# Antibody substitutions against a HicA family toxin

Our target was a type II toxin-antitoxin system HicA family toxin.

Target sequence: MPYKVKVIEKVLTSLGFEKTKKKCAHARWRHPDGRGTTVPNHGCNEIGTGLFRKILKDIYITEDDFHNLI

Starting antibody Fv, numbered sequentially along each chain: VH: EVQLVQSGAEVKKPGSSVKVSCKASGGTLSRYSVSWVRQAPGQGLEWMGGIIPIRGGTNYAQKFQGRVTITADESTSTAYMELSSLRSEDTAVYYCARLDLLTNLVDIWGQGTLVTVSS VL: NFMLTQPHSVSESPGKTVTISCTRSSGRIDPYTLYWYQQRPGSAPTTVIYRGNERPSGVPDRFSGSIDSSSNSASLTISGLKTEDEADYYCQSADYDNGAHVFGGGTKLTVL

This is the structural model for those sequences.
Amino acid sequence: MPYKVKVIEKVLTSLGFEKTKKKCAHARWRHPDGRGTTVPNHGCNEIGTGLFRKILKDIYITEDDFHNLI
Amino acid sequence: EVQLVQSGAEVKKPGSSVKVSCKASGGTLSRYSVSWVRQAPGQGLEWMGGIIPIRGGTNYAQKFQGRVTITADESTSTAYMELSSLRSEDTAVYYCARLDLLTNLVDIWGQGTLVTVSS
Amino acid sequence: NFMLTQPHSVSESPGKTVTISCTRSSGRIDPYTLYWYQQRPGSAPTTVIYRGNERPSGVPDRFSGSIDSSSNSASLTISGLKTEDEADYYCQSADYDNGAHVFGGGTKLTVL
Repeated sequence: MPYKVKVIEKVLTSLGFEKTKKKCAHARWRHPDGRGTTVPNHGCNEIGTGLFRKILKDIYITEDDFHNLI
Repeated sequence: EVQLVQSGAEVKKPGSSVKVSCKASGGTLSRYSVSWVRQAPGQGLEWMGGIIPIRGGTNYAQKFQGRVTITADESTSTAYMELSSLRSEDTAVYYCARLDLLTNLVDIWGQGTLVTVSS
Repeated sequence: NFMLTQPHSVSESPGKTVTISCTRSSGRIDPYTLYWYQQRPGSAPTTVIYRGNERPSGVPDRFSGSIDSSSNSASLTISGLKTEDEADYYCQSADYDNGAHVFGGGTKLTVL
């Protein structure tokens, strides 16, 4: 399911990630345990399935985990 | 019930290395990170570094960068911390702790491993 | 880098309430990675607060955590104080710039 960038950012925040570096279209999100991922800067845009799965892989949670956090 | 079981106390000479193990007994390190924290006698807690065992990714406190190596064997649910070039000020109890990657809960601490560095 | 400042010691009588402060010197405290640990003499630490104000299973609800962003500080409050609460207490805050953690200096709680 495609999710808006805002939803991804809210989940990352609740998991303890923080946006640390911004690039033109994307921002880096980091966790103190060493996890990190990159998310587009546009909060209302939807993230495609491929990028969504990469983000979940980067942060080591399942799609069910993500769904339960929103 | 899950426990983090650490290897036994060690006495080391200055300039040598020590490797402490931390095994998740009755459980797993899947979906956890493992942190290493030390405590010198009469002192507070000091974070050394951590690892995410299923990925192998590590972070180290700047103070220990270059002297500490943290590893894990996910298949045996064991993390390791090796501290090299030991000095007397490295005398401490070394703890491991695991953090749930989903909740951020640090749910289990190991019992601690006393490392004494003396001539 | 930053420091976390805690009082060196606090004391209070059984049944009363004590609050232990933890002030971060620079950068903001992130509530989702703010912890409190209890350490009894000769024992490993145990987590009493995580995510700024949440209790692990088995921690009594008389333990509570809060964050005051205006003073950039966290507080551990223990109500209904019991003699078994006598321990050292440490706060921990994340250093996101370095992917690291910082502990406070610790507070010895005496229950008289």

All the structures and outcomes that follow were predicted by a model, and none was measured.

## 1. Light T33M

With light T33M, predicted engagement with the target remained steady. In CDR-L1, the threonine had rested against target G16 and P32. The longer methionine kept those neighbours and also reached target H31, while light H101 lost its contact with target P32 and light D30 no longer sat close to target E18. The extra reach brought no net benefit, so the starting design remained the running best.

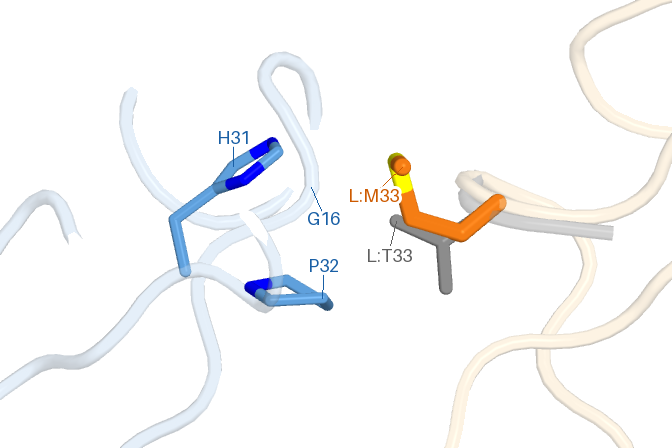
Light T33M is shown with the old side chain in gray, the new one in orange, and target G16, H31 and P32 in blue. Here and below, any dashes link polar atoms that lie close in one sampled model; the discussion ignores those that don't recur across predictions.

## 2. Heavy L101D

Heavy L101D was expected to weaken binding. This CDR-H3 leucine had lain against target R35 and Y60, with its backbone hydrogen-bonded to that arginine. You might imagine an aspartate pairing with the arginine, but the model could not place the variant reliably, so we had no new contacts to examine. Perhaps a short, charged side chain was costly to bury there. The leucine stayed.

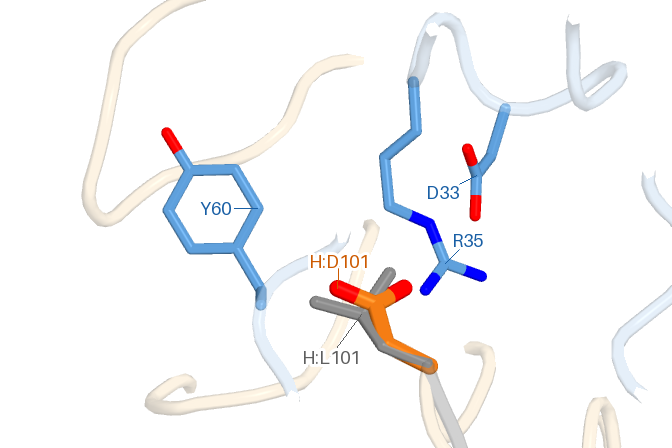
Heavy L101D is overlaid on the earlier design's pose, beside target D33, R35 and Y60.

## 3. Light Y32K

Per the model, light Y32K probably did not alter affinity for the target. The CDR-L1 tyrosine had covered target T13 and S14, whereas the lysine lay along target S14 and G16. Elsewhere, heavy I52 lost touch with target D33, and light T33 with target G16. Apparently this patch did not require an aromatic ring, and the hydrocarbon stem of lysine may have served instead. The running best kept its tyrosine.

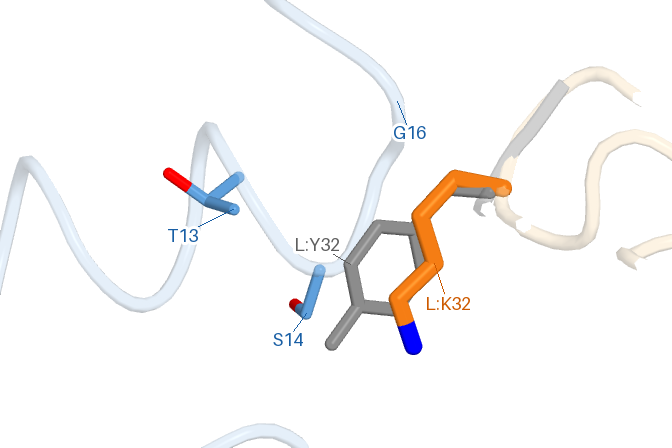
Light Y32K appears with target T13, S14 and G16.

## 4. Heavy R55K

Heavy R55K seemed to leave predicted affinity where it was. At this CDR-H2 position, arginine and lysine each leaned on target Y60. Both are long and positively charged, so either could plausibly lie along an aromatic ring. The substitution was not carried forward.

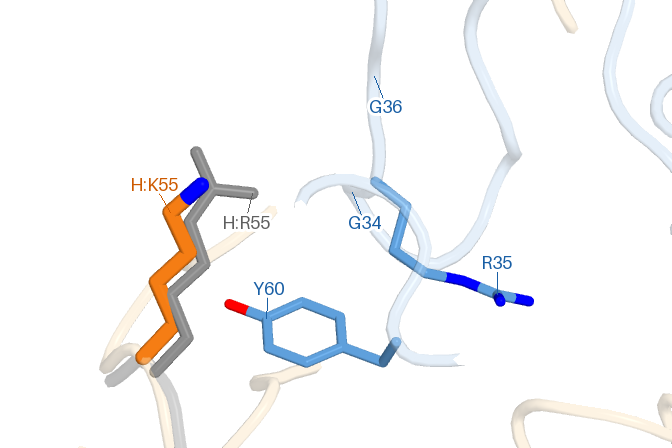
Heavy R55K is drawn beside target G34, R35, G36 and Y60.

## 5. Light G99A

Given light G99A, the antibody was predicted to bind the target better. Here the direct contacts told us little, since glycine and alanine alike only grazed target P32 from CDR-L3. The differences lay elsewhere: heavy R55 gained a hydrogen bond to the backbone of target G34, and heavy L101 came away from target Y60.

Alanine allows fewer backbone conformations than glycine, so it may have steadied the loop and adjusted how the antibody sat. This variant became the running best.

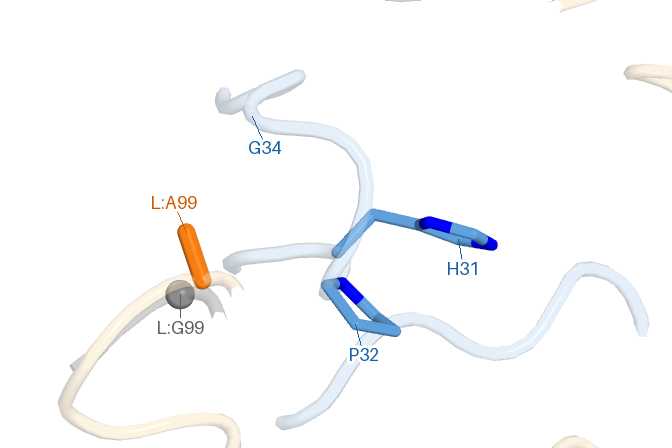
Light G99A is shown with target H31, P32 and G34.

## 6. Heavy L102Y

Computed affinity following heavy L102Y turned out lower. In the running best, this CDR-H3 leucine nestled against target I61 and the helical target residue D65. Tyrosine still touched target D65 but exchanged I61 for L69. A broad, rigid ring may have been unable to settle where the leucine had fitted, and the substitution was dropped.

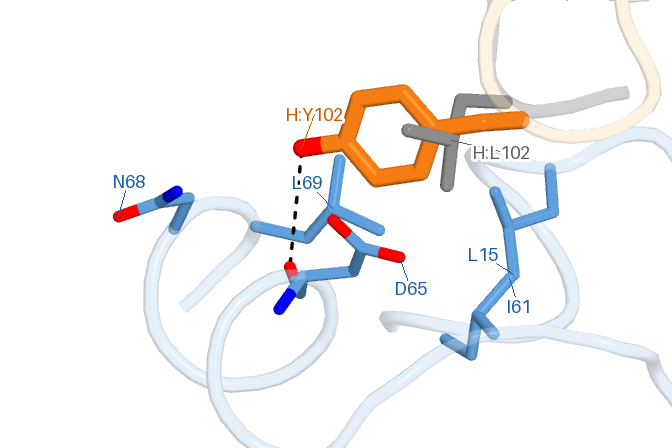
Heavy L102Y appears among target L15, I61, D65, N68 and L69.

## 7. Heavy L102M

The heavy L102M variant's modelled engagement with the target faded. Methionine preserved the leucine's contacts with target I61 and D65 and added target L69, so the contacts alone did not explain the decline. One possibility is that a flexible, unbranched chain filled the space less snugly and gave up more freedom on binding. Leucine was retained.

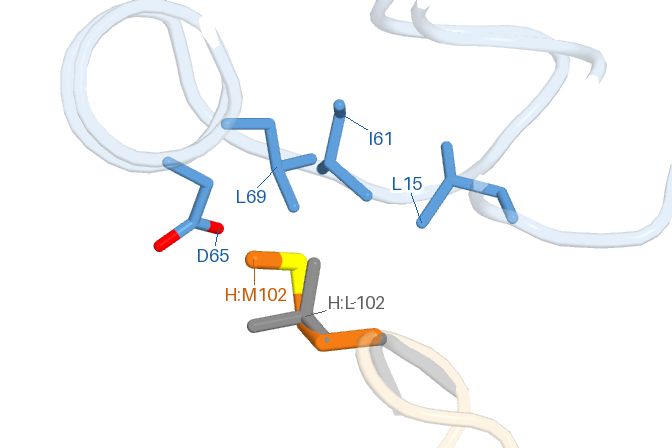
Heavy L102M is drawn with target L15, I61, D65 and L69.

## 8. Light D30N

Light D30N was expected to improve binding. Consider the charges: the CDR-L1 aspartate had sat close to target E18, putting one negative group beside another. Asparagine is nearly the same size, but it is neutral and its amide can donate a hydrogen bond. It formed such a bond with target E18 and packed against it too.

The likeliest reading is that a repulsion had become an attraction. Light D30N joined light G99A in the running best.

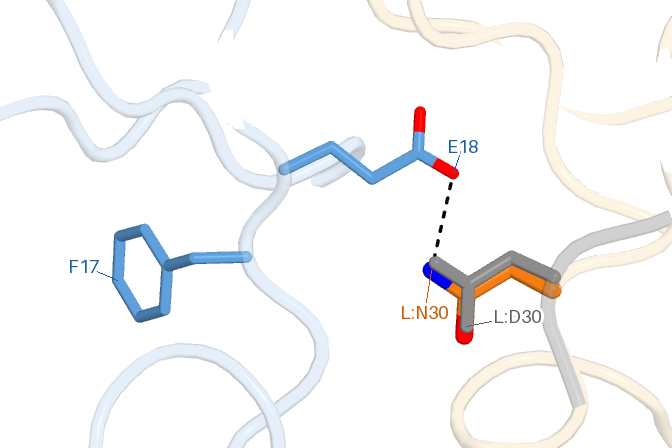
Light D30N is shown beside target F17 and E18.

## 9. Heavy N104L

According to the model, heavy N104L probably boosted affinity for the target. The CDR-H3 asparagine had hydrogen-bonded to target H31 and the backbone of target L15. Leucine gave up those bonds and packed against target L15 instead.

The surroundings shifted as well. Heavy R55 met target R35, heavy N59 met target D33, and light Y96 reached target H31. Meanwhile, heavy L101 lost its hydrogen bond and packing with target R35, and light T33 left target G16.

How could surrendering hydrogen bonds help? A polar group must shed water to enter an interface, and its new bonds may only repay that cost, so burying a leucine was plausibly the better bargain. The substitution was carried forward.

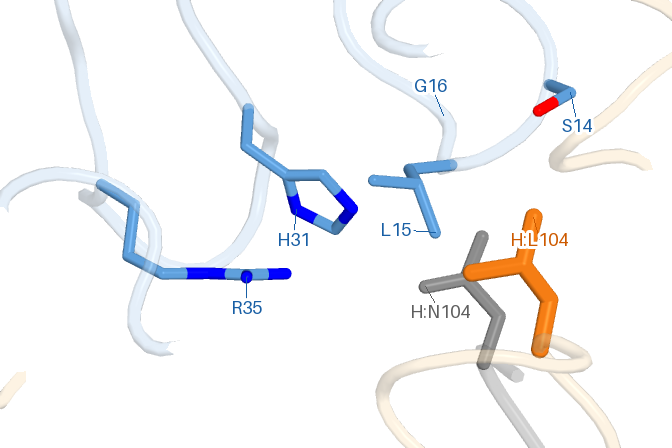
Heavy N104L appears with target S14, L15, G16, H31 and R35.

## 10. Heavy N59K

Heavy N59K appeared to leave computed affinity about where it stood. From CDR-H2, the asparagine had hydrogen-bonded to the backbone of target P32 and touched target D33. Lysine rested on target G34 instead, forming no salt bridge with the nearby aspartate. This target loop seemed to tolerate either arrangement, and the running best kept asparagine.

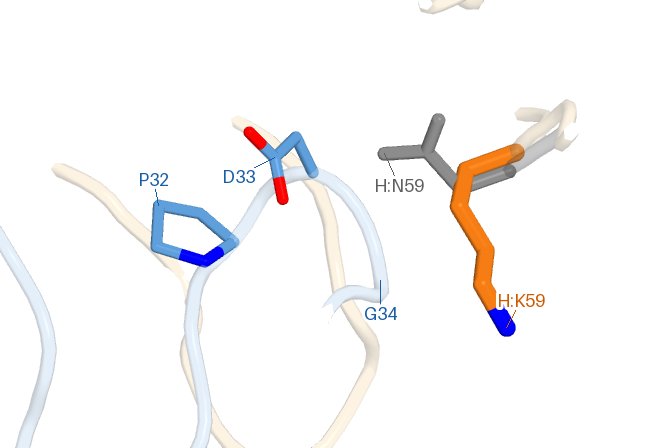
Heavy N59K is drawn beside target P32, D33 and G34.

## 11. Light A100Y

Once given light A100Y, the antibody was predicted to bind the target worse. Alanine had only brushed target P32 from CDR-L3, and the much larger tyrosine did no more. Around it, light T33 and light A99 settled onto target P32 and heavy L101 onto target R35, but heavy N59 lost target D33 and heavy L102 lost target I61. The ring may have disturbed the wider fit while contributing little itself. Alanine stayed.

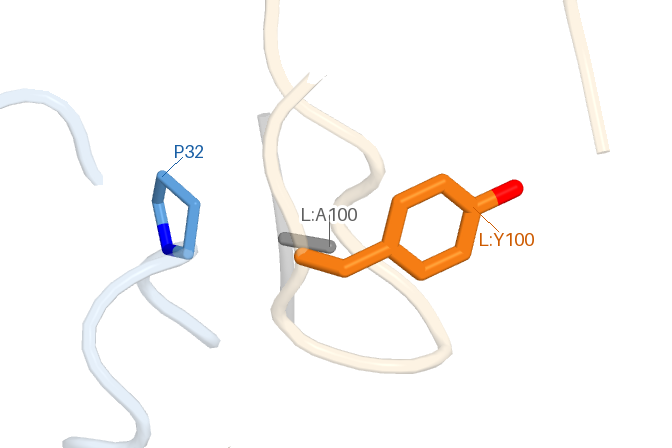
Light A100Y is shown with target P32.

## 12. Heavy L104T

Predicted affinity after heavy L104T came out far lower. Threonine still touched target L15, as the leucine had. Heavy L101 even recovered its backbone hydrogen bond to target R35 and its packing with target R35 and Y60, although heavy R55 stopped packing against target R35, heavy N59 against target D33, and light Y96 against target R30.

Recall that asparagine had also fared worse than leucine here. Together, these results suggested that the surface at target L15 favored a substantial nonpolar partner over a smaller, polar one. The running best kept leucine.

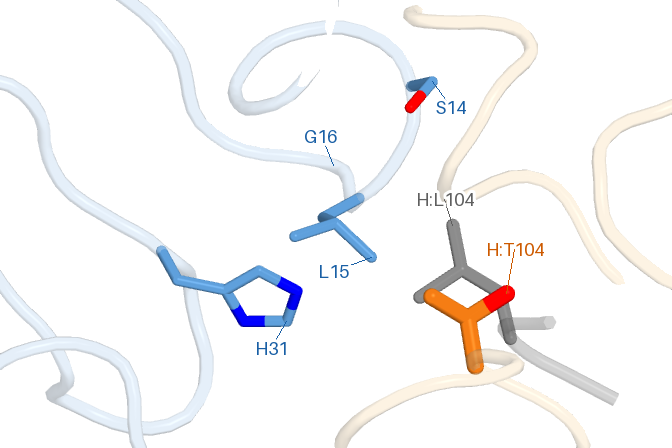
Heavy L104T appears beside target S14, L15, G16 and H31.

## 13. Light A99V

For light A99V, predicted engagement with the target weakened. The alanine had skimmed target H31, P32 and G34, while valine pressed directly on that proline. Light T33 also gained target P32, and heavy L101 regained its hydrogen bond and packing with target R35. However, packing was lost between heavy R55 and target R35, heavy N59 and target D33, and light Y96 and target H31.

With alanine ahead of both glycine and valine, we could infer that a methyl group steadied the loop, whereas a branched side chain crowded it. Alanine was retained.

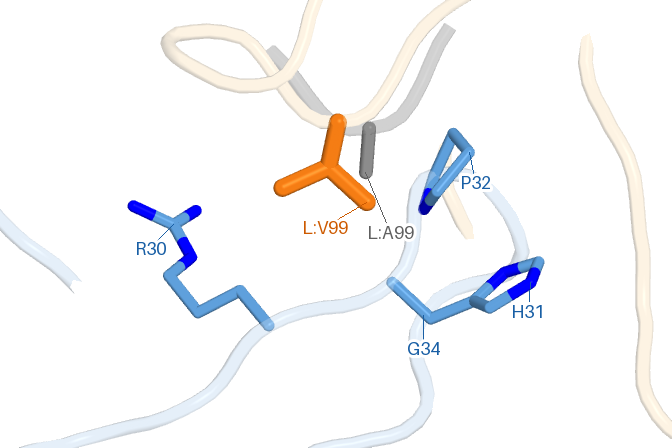
Light A99V is drawn with target R30, H31, P32 and G34.

## 14. Light Y32H

Light Y32H was expected to leave binding as it was. The smaller histidine ring kept the tyrosine's contact with target T13 but lost target S14. Since lysine had been tolerated too, the exact packing against this target helix seemed to matter little at this position. The running best was unchanged.

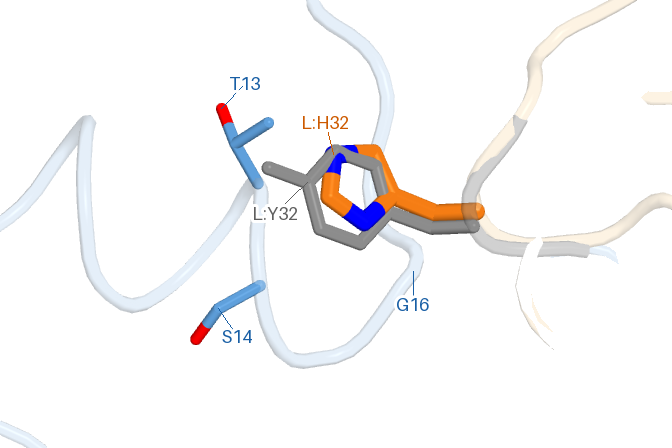
Light Y32H is shown beside target T13, S14 and G16.

## 15. Heavy L102I

In the model, heavy L102I probably made no difference to affinity. Isoleucine held the leucine's contacts with target I61 and D65 and added target L69. Notice that methionine had touched the same residues and fared worse, which pointed to shape: leucine and isoleucine are both compact and branched. With nothing gained, leucine stayed.

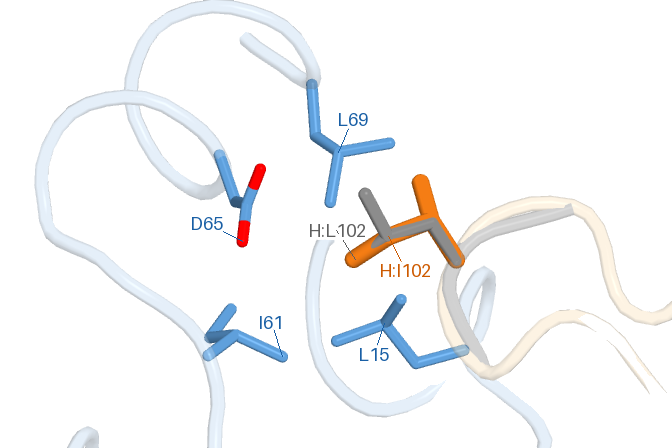
Heavy L102I appears with target L15, I61, D65 and L69.

## 16. Heavy L102Y

Heavy L102Y, now in a design that also carried light D30N + heavy N104L, seemed to leave predicted affinity far lower. As before, tyrosine kept target D65 and traded target I61 for L69. This time heavy R55 also lost its packing with target R35, which heavy L101 picked up, and light Y96 lost target H31. The intervening substitutions had apparently made no room for a ring, and the running best stood.

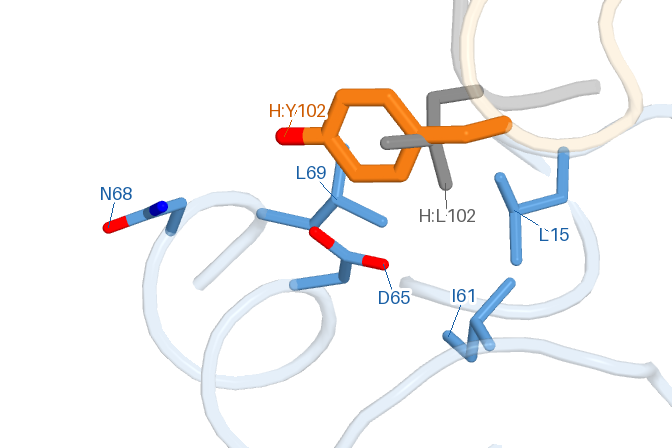
Heavy L102Y is drawn among target L15, I61, D65, N68 and L69.

## The overall best and what this target wanted

The best variant in the series carried light G99A + light D30N + heavy N104L. It ranked far above the start, and its interface was predicted with confidence.

Final sequence: VH: EVQLVQSGAEVKKPGSSVKVSCKASGGTLSRYSVSWVRQAPGQGLEWMGGIIPIRGGTNYAQKFQGRVTITADESTSTAYMELSSLRSEDTAVYYCARLDLLTLLVDIWGQGTLVTVSS VL: NFMLTQPHSVSESPGKTVTISCTRSSGRINPYTLYWYQQRPGSAPTTVIYRGNERPSGVPDRFSGSIDSSSNSASLTISGLKTEDEADYYCQSADYDNAAHVFGGGTKLTVL

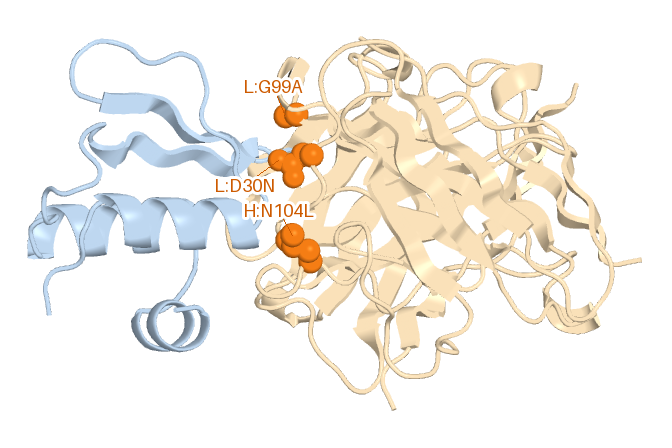
The whole final complex is shown with the target in pale blue, the antibody in pale orange, and the side chains that differ from the start as orange spheres.

So what should you take away? On the heavy chain, the predictions favored nonpolar leucine at 104 against target L15, and compact, branched leucine or isoleucine at 102 against target I61 and D65. On the light chain, they favored neutral asparagine at 30 to hydrogen-bond with target E18, and small alanines at 99 and 100 near target P32.

Other residues carried the modelled interface but were never varied. Light Y96 spread across target G16 to E18 and R30 to P32, light R51 bonded to the backbone of target S14, and heavy R31 formed a salt bridge with target D65. Heavy I52 lay against target D33 and R35, and heavy I54 against target Y60. Among the varied positions, light 32 and 33 and heavy 55 and 59 tolerated the alternatives tried.

The predictions argued against aspartate at light 30 or heavy 101, small polar residues at heavy 104, tyrosine or methionine at heavy 102, glycine or valine at light 99, and a bulky tyrosine at light 100.